# Shaping a minibinder against a Pseudomonas tetratricopeptide repeat protein

A tyrosine stands on a helix of the target, a tetratricopeptide repeat protein from Pseudomonas. Charged residues surround it, and farther along lie an alanine, a threonine, a glutamine and a leucine. A 93-residue minibinder meets this surface with its second and third helices.

Target sequence: MRIVTIVVLLTALSGCTRWAMNSNLDHAYRAYQEGDCDRVMLDLSKVDRQSRERRYVQPEVSMLRGQCLERQKLYVDAAQTYQFLMNQYPGSEYAYRARARLDTLAQLGHYPQAQPARPVPAPAPVRNVSVSK

Starting binder: GEEEEEEILEDYERLAAEARRVLEEAEEEEPDEEIVMLYLQVKNLLKGFERYVEHVKEEGLSEEGLAGLRRVAQSIEDAVAELEAYLERKQAQ

In silico complex, binder last:
Amino acid sequence: MRIVTIVVLLTALSGCTRWAMNSNLDHAYRAYQEGDCDRVMLDLSKVDRQSRERRYVQPEVSMLRGQCLERQKLYVDAAQTYQFLMNQYPGSEYAYRARARLDTLAQLGHYPQAQPARPVPAPAPVRNVSVSK
Amino acid sequence: GEEEEEEILEDYERLAAEARRVLEEAEEEEPDEEIVMLYLQVKNLLKGFERYVEHVKEEGLSEEGLAGLRRVAQSIEDAVAELEAYLERKQAQ
């Protein structure tokens, strides 16, 4: 009896956590459609706390967060969110969507293209042709 | 396999034609920041799909890769719908 009671309670707690996570994610999407990105960010913070053992939702959370940051014109933060998504979940469909957003922000001049391994300005002999003129 | 790839590419050609139609409609509108952003999103997603197709082909057209192509195609469809919805709202003003 006590062992079965403990198992039932543990199973119920896991189900409640997943249900709460999905509910908050649904609320975030509704808030996004209503243009209320402050509420989206609050709902996604709850999802983050509820999904630490359910990493499969993290690409989706990151994508929606980035979209809200863009609406708020926080383009550097949005780009960083998209870069995190692409680096951590490169096989996800959300990574391909994030790449498109990042490219769009760069084309609009909202995000300075992260320079690849920023050319070493001091120790490498600068090719005198391109820089030292 | 190759049969599934051909089906996906056929569906993509239809989707790309729809995307082109909506992009052309956007080009007829007075540009604003939102139109330009949504427009570029559709174009960049289409470019990303072409790169992903090449990637999946290089990996041998795995079932996982083909499923990923379908999900990326869905995201293009969603982006096209978002642009179209914005254009309709703007035209209603």

All structures and changes in binding described here are computed, and none has been checked by experiment. Each trial edits the incumbent, the best binder so far, and is judged against it.

## Around the target's Glu93 and Tyr96

Problem: In trial 1, what happens when the binder's third helix takes the edit Arg71 to Glu?

Solution: Computed binding goes down sharply. Arg71 rests against the target's Glu93, whereas the variant has no reliable pose. Placing one acid beside another probably turns attraction into repulsion.

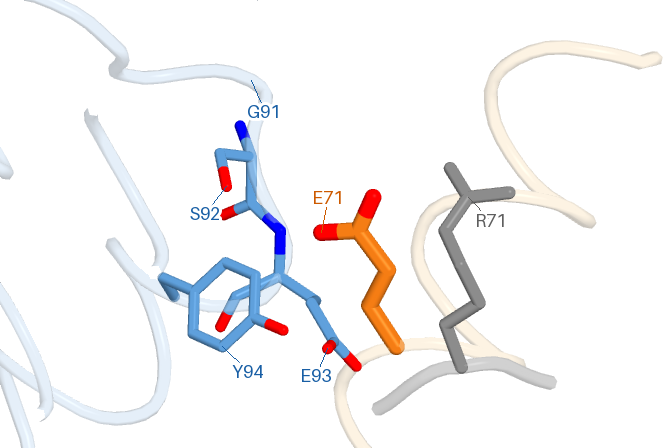
Arg71 to Glu, overlaid on the earlier pose, with the old side chain gray, the new one orange and target residues Gly91 through Tyr94 blue. Throughout, dashed lines are the polar contacts of just the one model drawn; the description keeps to bonds found in a majority of the models.

Problem: Trial 2 changes Tyr52 to Lys in the second helix. How does it fare?

Solution: The edit is predicted to be strongly deleterious. Tyr52 lies against the target's Tyr96, and with lysine the binder cannot be placed confidently. A flexible, charged chain is likely a poor substitute for a broad aromatic face.

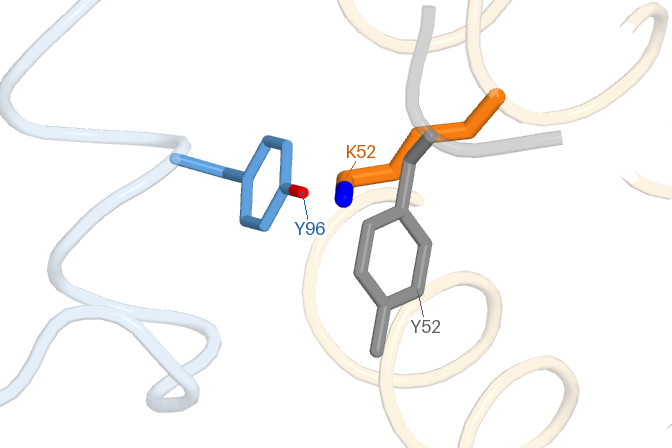
Tyr52 to Lys, overlaid on the earlier pose beside target Tyr96.

## Toward the target's Leu108 and Lys73

Problem: What follows from Leu40 to Phe, also in the second helix, in trial 3?

Solution: The edit is predicted to be neutral, and leucine stays. Leu40 touches the target's Thr104, Gln107 and Leu108. Phenylalanine gives up Leu108, but the binder's Val36 picks it up, which may balance the exchange.

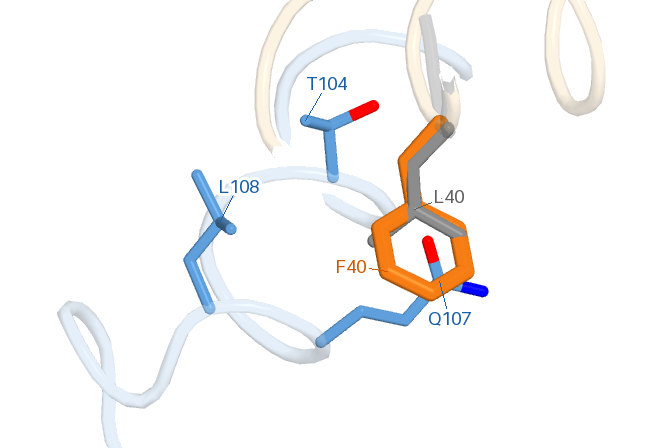
Leu40 to Phe near target Thr104, Gln107 and Leu108, with the old binder overlaid on the new pose.

Problem: Trial 4 turns Glu33 to Arg, early in the second helix. Does it matter?

Solution: Predicted affinity decreases. Glu33 only grazes the target's Lys73, yet the variant lacks a dependable pose. Charges act at a distance, so the glutamate may supply an attraction that arginine reverses.

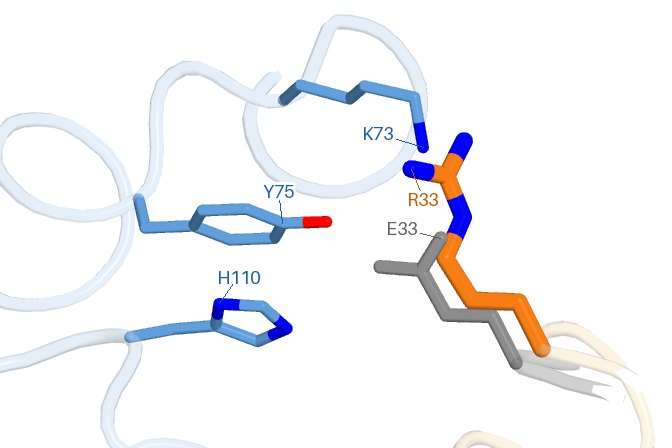
Glu33 to Arg, overlaid on the earlier pose near target Lys73, Tyr75 and His110.

Problem: What about Glu33 to Trp, in trial 5?

Solution: Computed binding goes down. The light contact with the target's Lys73 gives way to an uncertain pose. Both replacements remove a negative charge and add bulk, and either effect could be responsible.

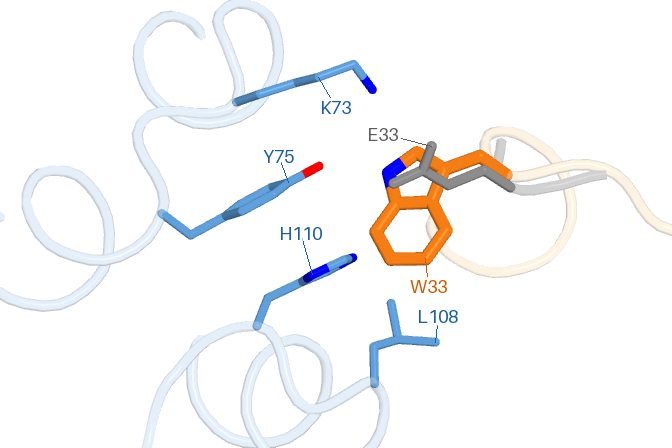
Glu33 to Trp, overlaid on the earlier pose near target Lys73, Tyr75, Leu108 and His110.

## The target's Tyr96 and its charged neighbours

Problem: How does the second helix respond to Tyr52 to His in trial 6?

Solution: Predicted affinity decreases greatly. No trustworthy pose emerges to show whether histidine takes over the contact with the target's Tyr96. Its ring is smaller and more polar, which suggests that aromatic character alone is insufficient.

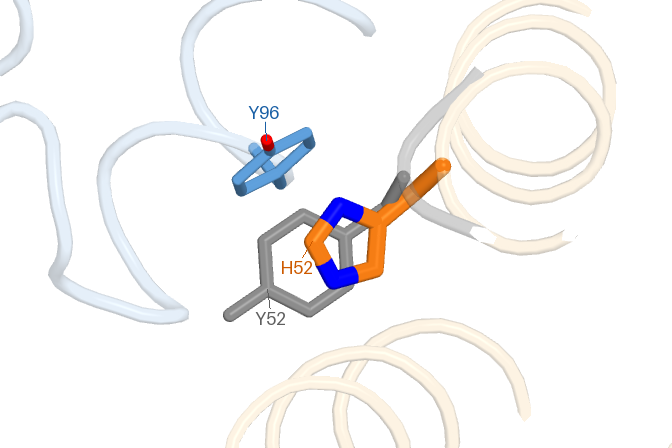
Tyr52 to His, overlaid on the earlier pose beside target Tyr96.

Problem: Trial 7 changes Tyr52 to Val. What results?

Solution: The edit is predicted to be deleterious, though less so than lysine or histidine. The pose is again unresolved. Valine may preserve some of the nonpolar character that suits the target's Tyr96 while lacking tyrosine's reach.

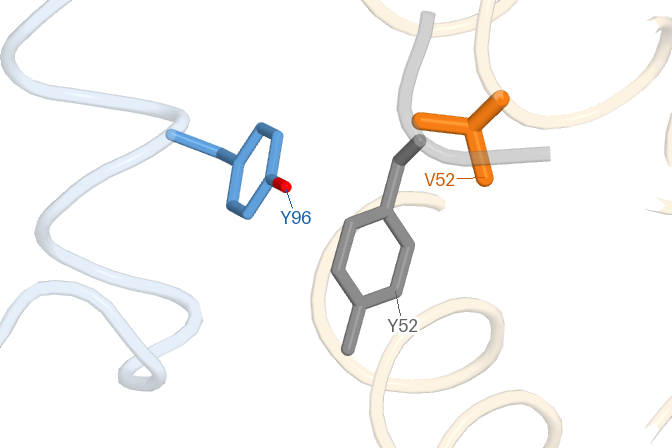
Tyr52 to Val, overlaid on the earlier pose beside target Tyr96.

Problem: In trial 8, what does Ser75 to Glu do in the third helix?

Solution: Computed binding goes up, and Glu75 joins the incumbent. Serine merely touches the target's Arg97, while glutamate adds a salt bridge, the likely source of the gain. The pose shifts, bringing the binder's His55 against target Tyr96 and its Val72 against Arg97. Binder Leu45 leaves Arg97, and binder Arg71 loses its packing against target Glu93.

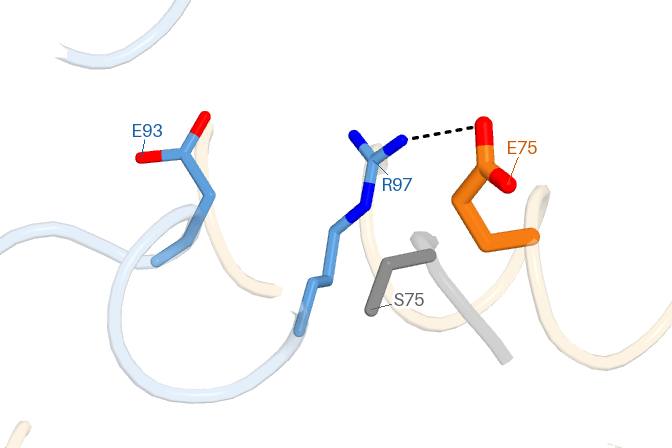
Ser75 to Glu, with target Glu93 and Arg97.

Problem: Trial 9 changes Arg71 to Gln, one helical turn away. What is the effect?

Solution: Predicted affinity decreases. In the incumbent, Arg71 forms a salt bridge with the target's Glu93, which glutamine only touches. As the pose shifts, binder Gln41 gains contacts with target Arg101 and Thr104, but binder Arg51 and Val72 leave target Tyr96 and Arg97, respectively. Together with trial 1, this suggests a preference for positive over neutral, and neutral over negative.

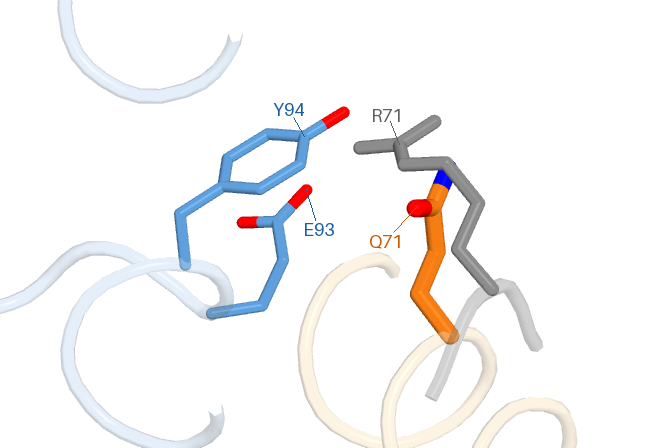
Arg71 to Gln, with target Glu93 and Tyr94.

## Along the binder's second helix

Problem: What comes of Asn44 to Met in trial 10?

Solution: The edit is predicted to be deleterious. Asn44 sits against the target's Ala100 and hydrogen bonds to Thr104 and Gln107. Methionine appears in a different pose, against the target's Arg65, Leu69 and Asp77. The amide's hydrogen bonds probably help fix the binder's position.

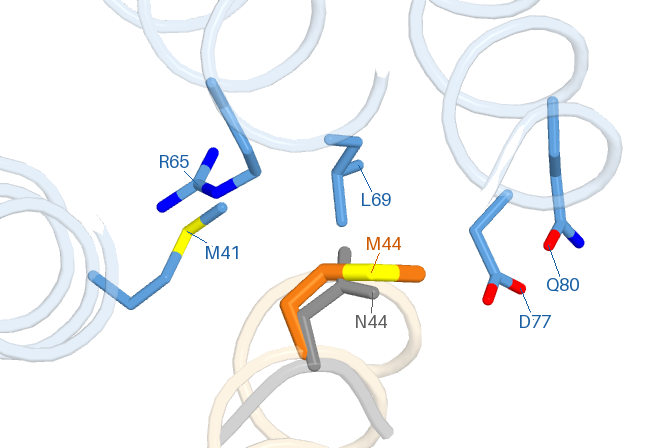
Asn44 to Met near target Arg65, Leu69 and Asp77, with the old binder overlaid on the new pose.

Problem: Trial 11 turns Leu40 to Pro. How does the design respond?

Solution: Computed binding goes down steeply. Leu40 now lies against the target's Gln107 and Leu108, and the variant has no credible pose. Proline lacks the backbone amide hydrogen a helix uses, so it may distort a segment that accommodates phenylalanine.

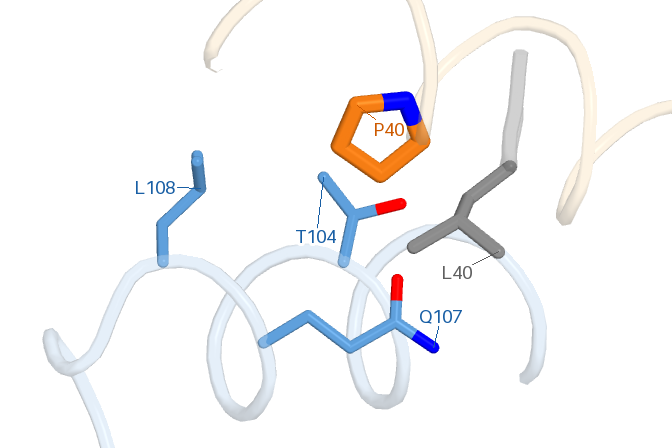
Leu40 to Pro, with target Thr104, Gln107 and Leu108.

Problem: In trial 12, where does Asn44 to Val lead?

Solution: Predicted affinity decreases. The hydrogen bonds to the target's Thr104 and Gln107 disappear, and valine meets the target's Met41 and Leu69 in a different pose. As with methionine, a nonpolar side chain seems unable to hold the original alignment.

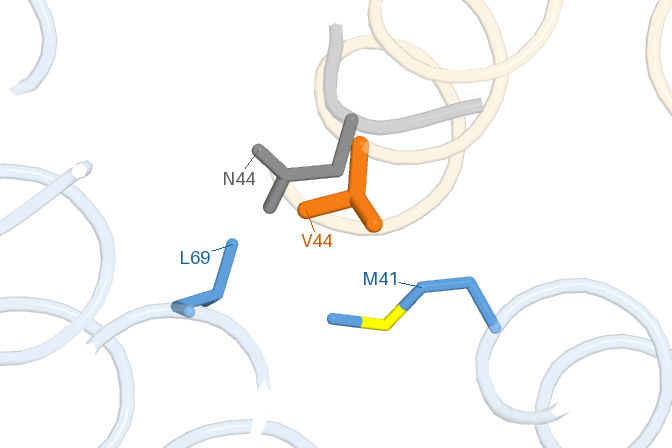
Asn44 to Val near target Met41 and Leu69, with the old binder overlaid on the new pose.

Problem: What does trial 13, Arg51 to Pro, bring?

Solution: Computed binding goes down. Arg51 touches the target's Tyr96 and sits near the like charge of its Arg99. Proline keeps the Tyr96 contact, and binder Phe49 meets target Tyr96 and Arg97 as binder His55 and Val72 lose them. Strain in the helix may outweigh any relief from repulsion.

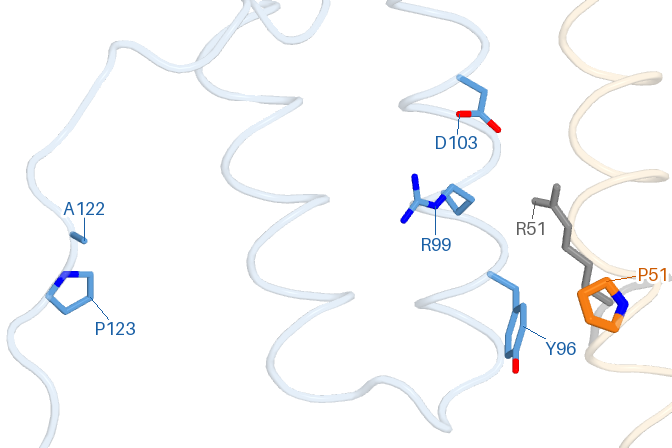
Arg51 to Pro, with target Tyr96, Arg99 and Asp103.

Problem: Trial 14 changes Asn44 to Asp. What difference does that make?

Solution: A large decrease in affinity is predicted. Aspartate retains the contacts with the target's Ala100, Thr104 and Gln107 and adds a hydrogen bond to the Thr104 backbone. The shifted pose even gives binder Arg51 a salt bridge with target Asp103. However, Asp44 also lies close to Asp103, and repulsion between the acids probably outweighs these additions.

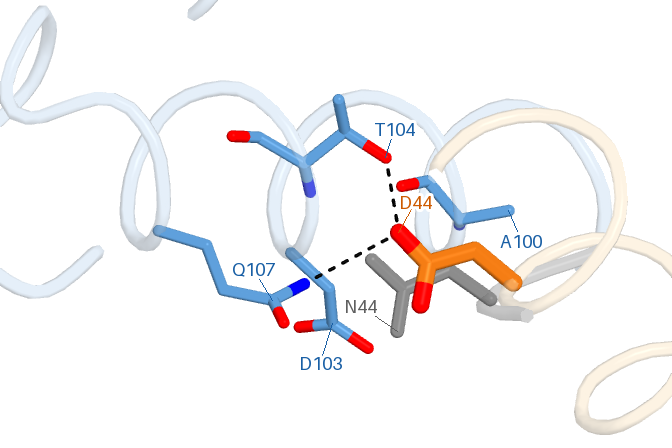
Asn44 to Asp, with target Ala100, Asp103, Thr104 and Gln107.

Problem: How does Arg51 to Val compare with the incumbent in trial 15?

Solution: Computed binding is essentially unchanged, so the edit is not carried forward. Valine still touches the target's Tyr96 and removes the positive charge near its Arg99. Removing that charge is apparently not enough in itself.

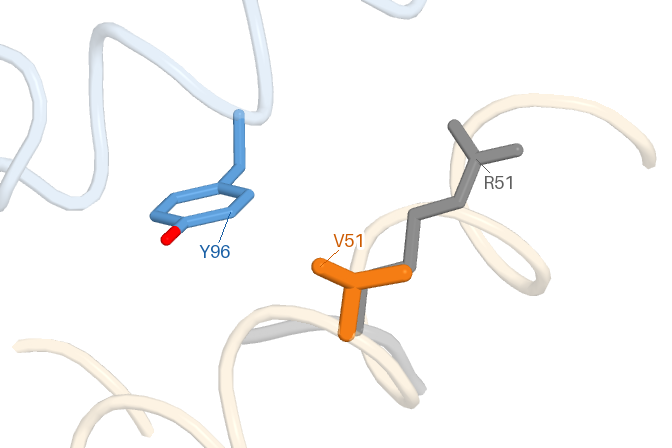
Arg51 to Val beside target Tyr96, with the old binder overlaid on the new pose.

Problem: In trial 16, what follows from Gln41 to Ser?

Solution: The edit is predicted to be beneficial, and the incumbent now carries Ser41 alongside Glu75. Gln41 only brushes the target's Arg101 and Thr104, whereas serine hydrogen bonds to Arg101. The pose shifts, and binder Leu45 leaves target Ala100. A short side chain may offer its hydrogen bond with less flexibility to lose.

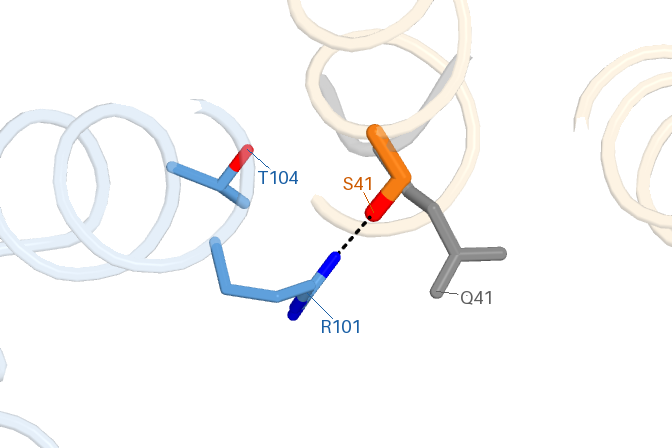
Gln41 to Ser near target Arg101 and Thr104, with the old binder overlaid on the new pose.

Problem: Trial 17 turns His55 to Asn. What happens?

Solution: Predicted affinity decreases. His55 lies against the target's Gly91 and Tyr96 and hydrogen bonds to the Gly91 backbone. Asparagine finds no lasting contact, and the binder takes a different pose. The ring probably supplies reach and surface that the amide lacks.

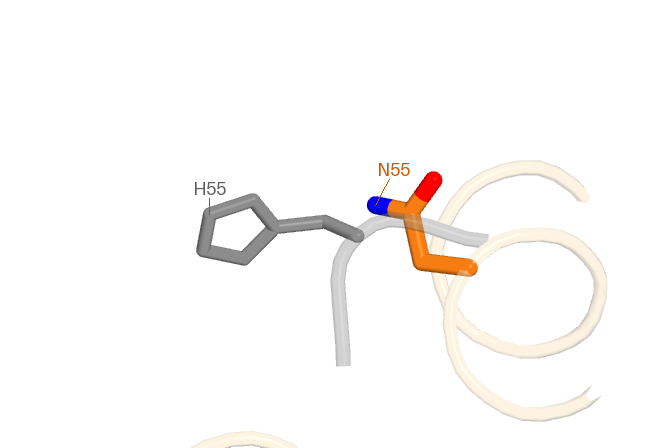
His55 to Asn, with the old binder overlaid on the new pose and no target residue near enough to draw.

Problem: What is the effect of Met37 to Leu in trial 18?

Solution: Computed binding goes down. Met37 rests on the target's Leu108, which leucine scarcely reaches, and binder His55 loses its hydrogen bond to target Gly91. Methionine's longer, unbranched chain seems better able to span the gap.

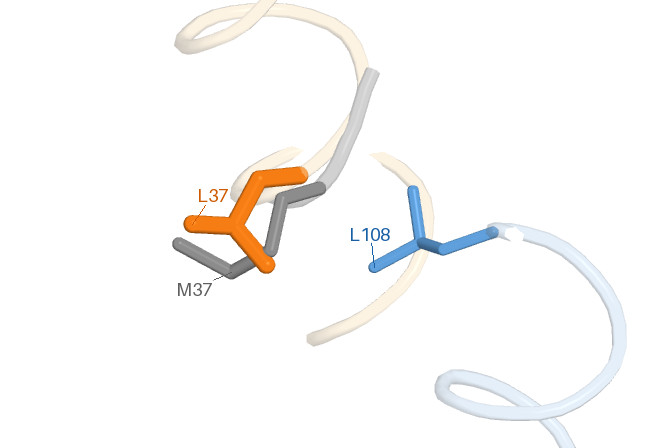
Met37 to Leu, with target Leu108.

Problem: Trial 19 changes Arg51 to Asp. How does it fare?

Solution: Predicted affinity increases, and Asp51 enters the incumbent. Both side chains touch the target's Tyr96, and the shifted pose costs binder His55 its hydrogen bond to target Gly91, so the contacts alone do not explain the gain. Since valine makes little predicted difference, a negative charge may be what suits the neighbourhood of the target's Arg99, although no salt bridge appears.

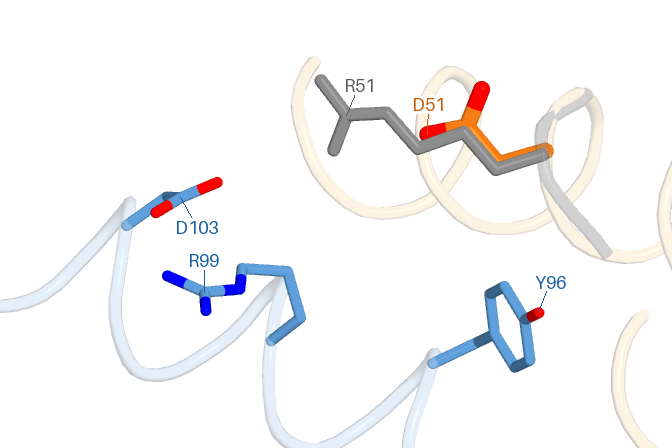
Arg51 to Asp, with target Tyr96, Arg99 and Asp103.

## The whole interface

The best design overall combines Ser75 to Glu, Gln41 to Ser and Arg51 to Asp. Its predicted binding is far better than that of the start, and its interface is modelled with confidence.

Final binder: GEEEEEEILEDYERLAAEARRVLEEAEEEEPDEEIVMLYLSVKNLLKGFEDYVEHVKEEGLSEEGLAGLRRVAQEIEDAVAELEAYLERKQAQ

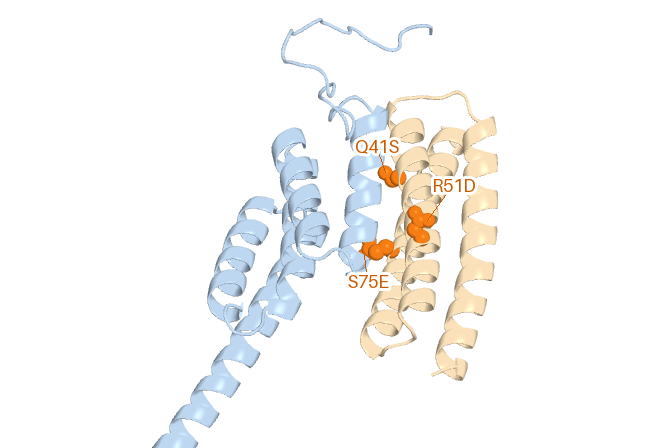
The final complex, with the target pale blue, the binder pale orange and the side chains that differ from the start shown as orange spheres.

Against this target, the predictions favor nonpolar packing at both ends of the site. At one end, the target's Tyr96 is best served by a large aromatic side chain at binder position 52, supported by His55. At the other, the target's Leu108 suits the long Met37, with leucine or phenylalanine nearby at position 40.

Between these patches, they favor short, uncharged hydrogen-bonding groups: binder Asn44 for the target's Thr104 and Gln107, and binder Ser41 for its Arg101. They also favor matched charges, with binder Arg71 facing target Glu93, binder Glu75 facing target Arg97 and, for less certain reasons, acids at binder positions 33 and 51.

The predictions argue against proline at binder positions 40 and 51, nonpolar replacements for Asn44, and giving up the tyrosine at 52. They weigh heavily against an acid at 44 or 71, where the target's Asp103 and Glu93 already present negative charge.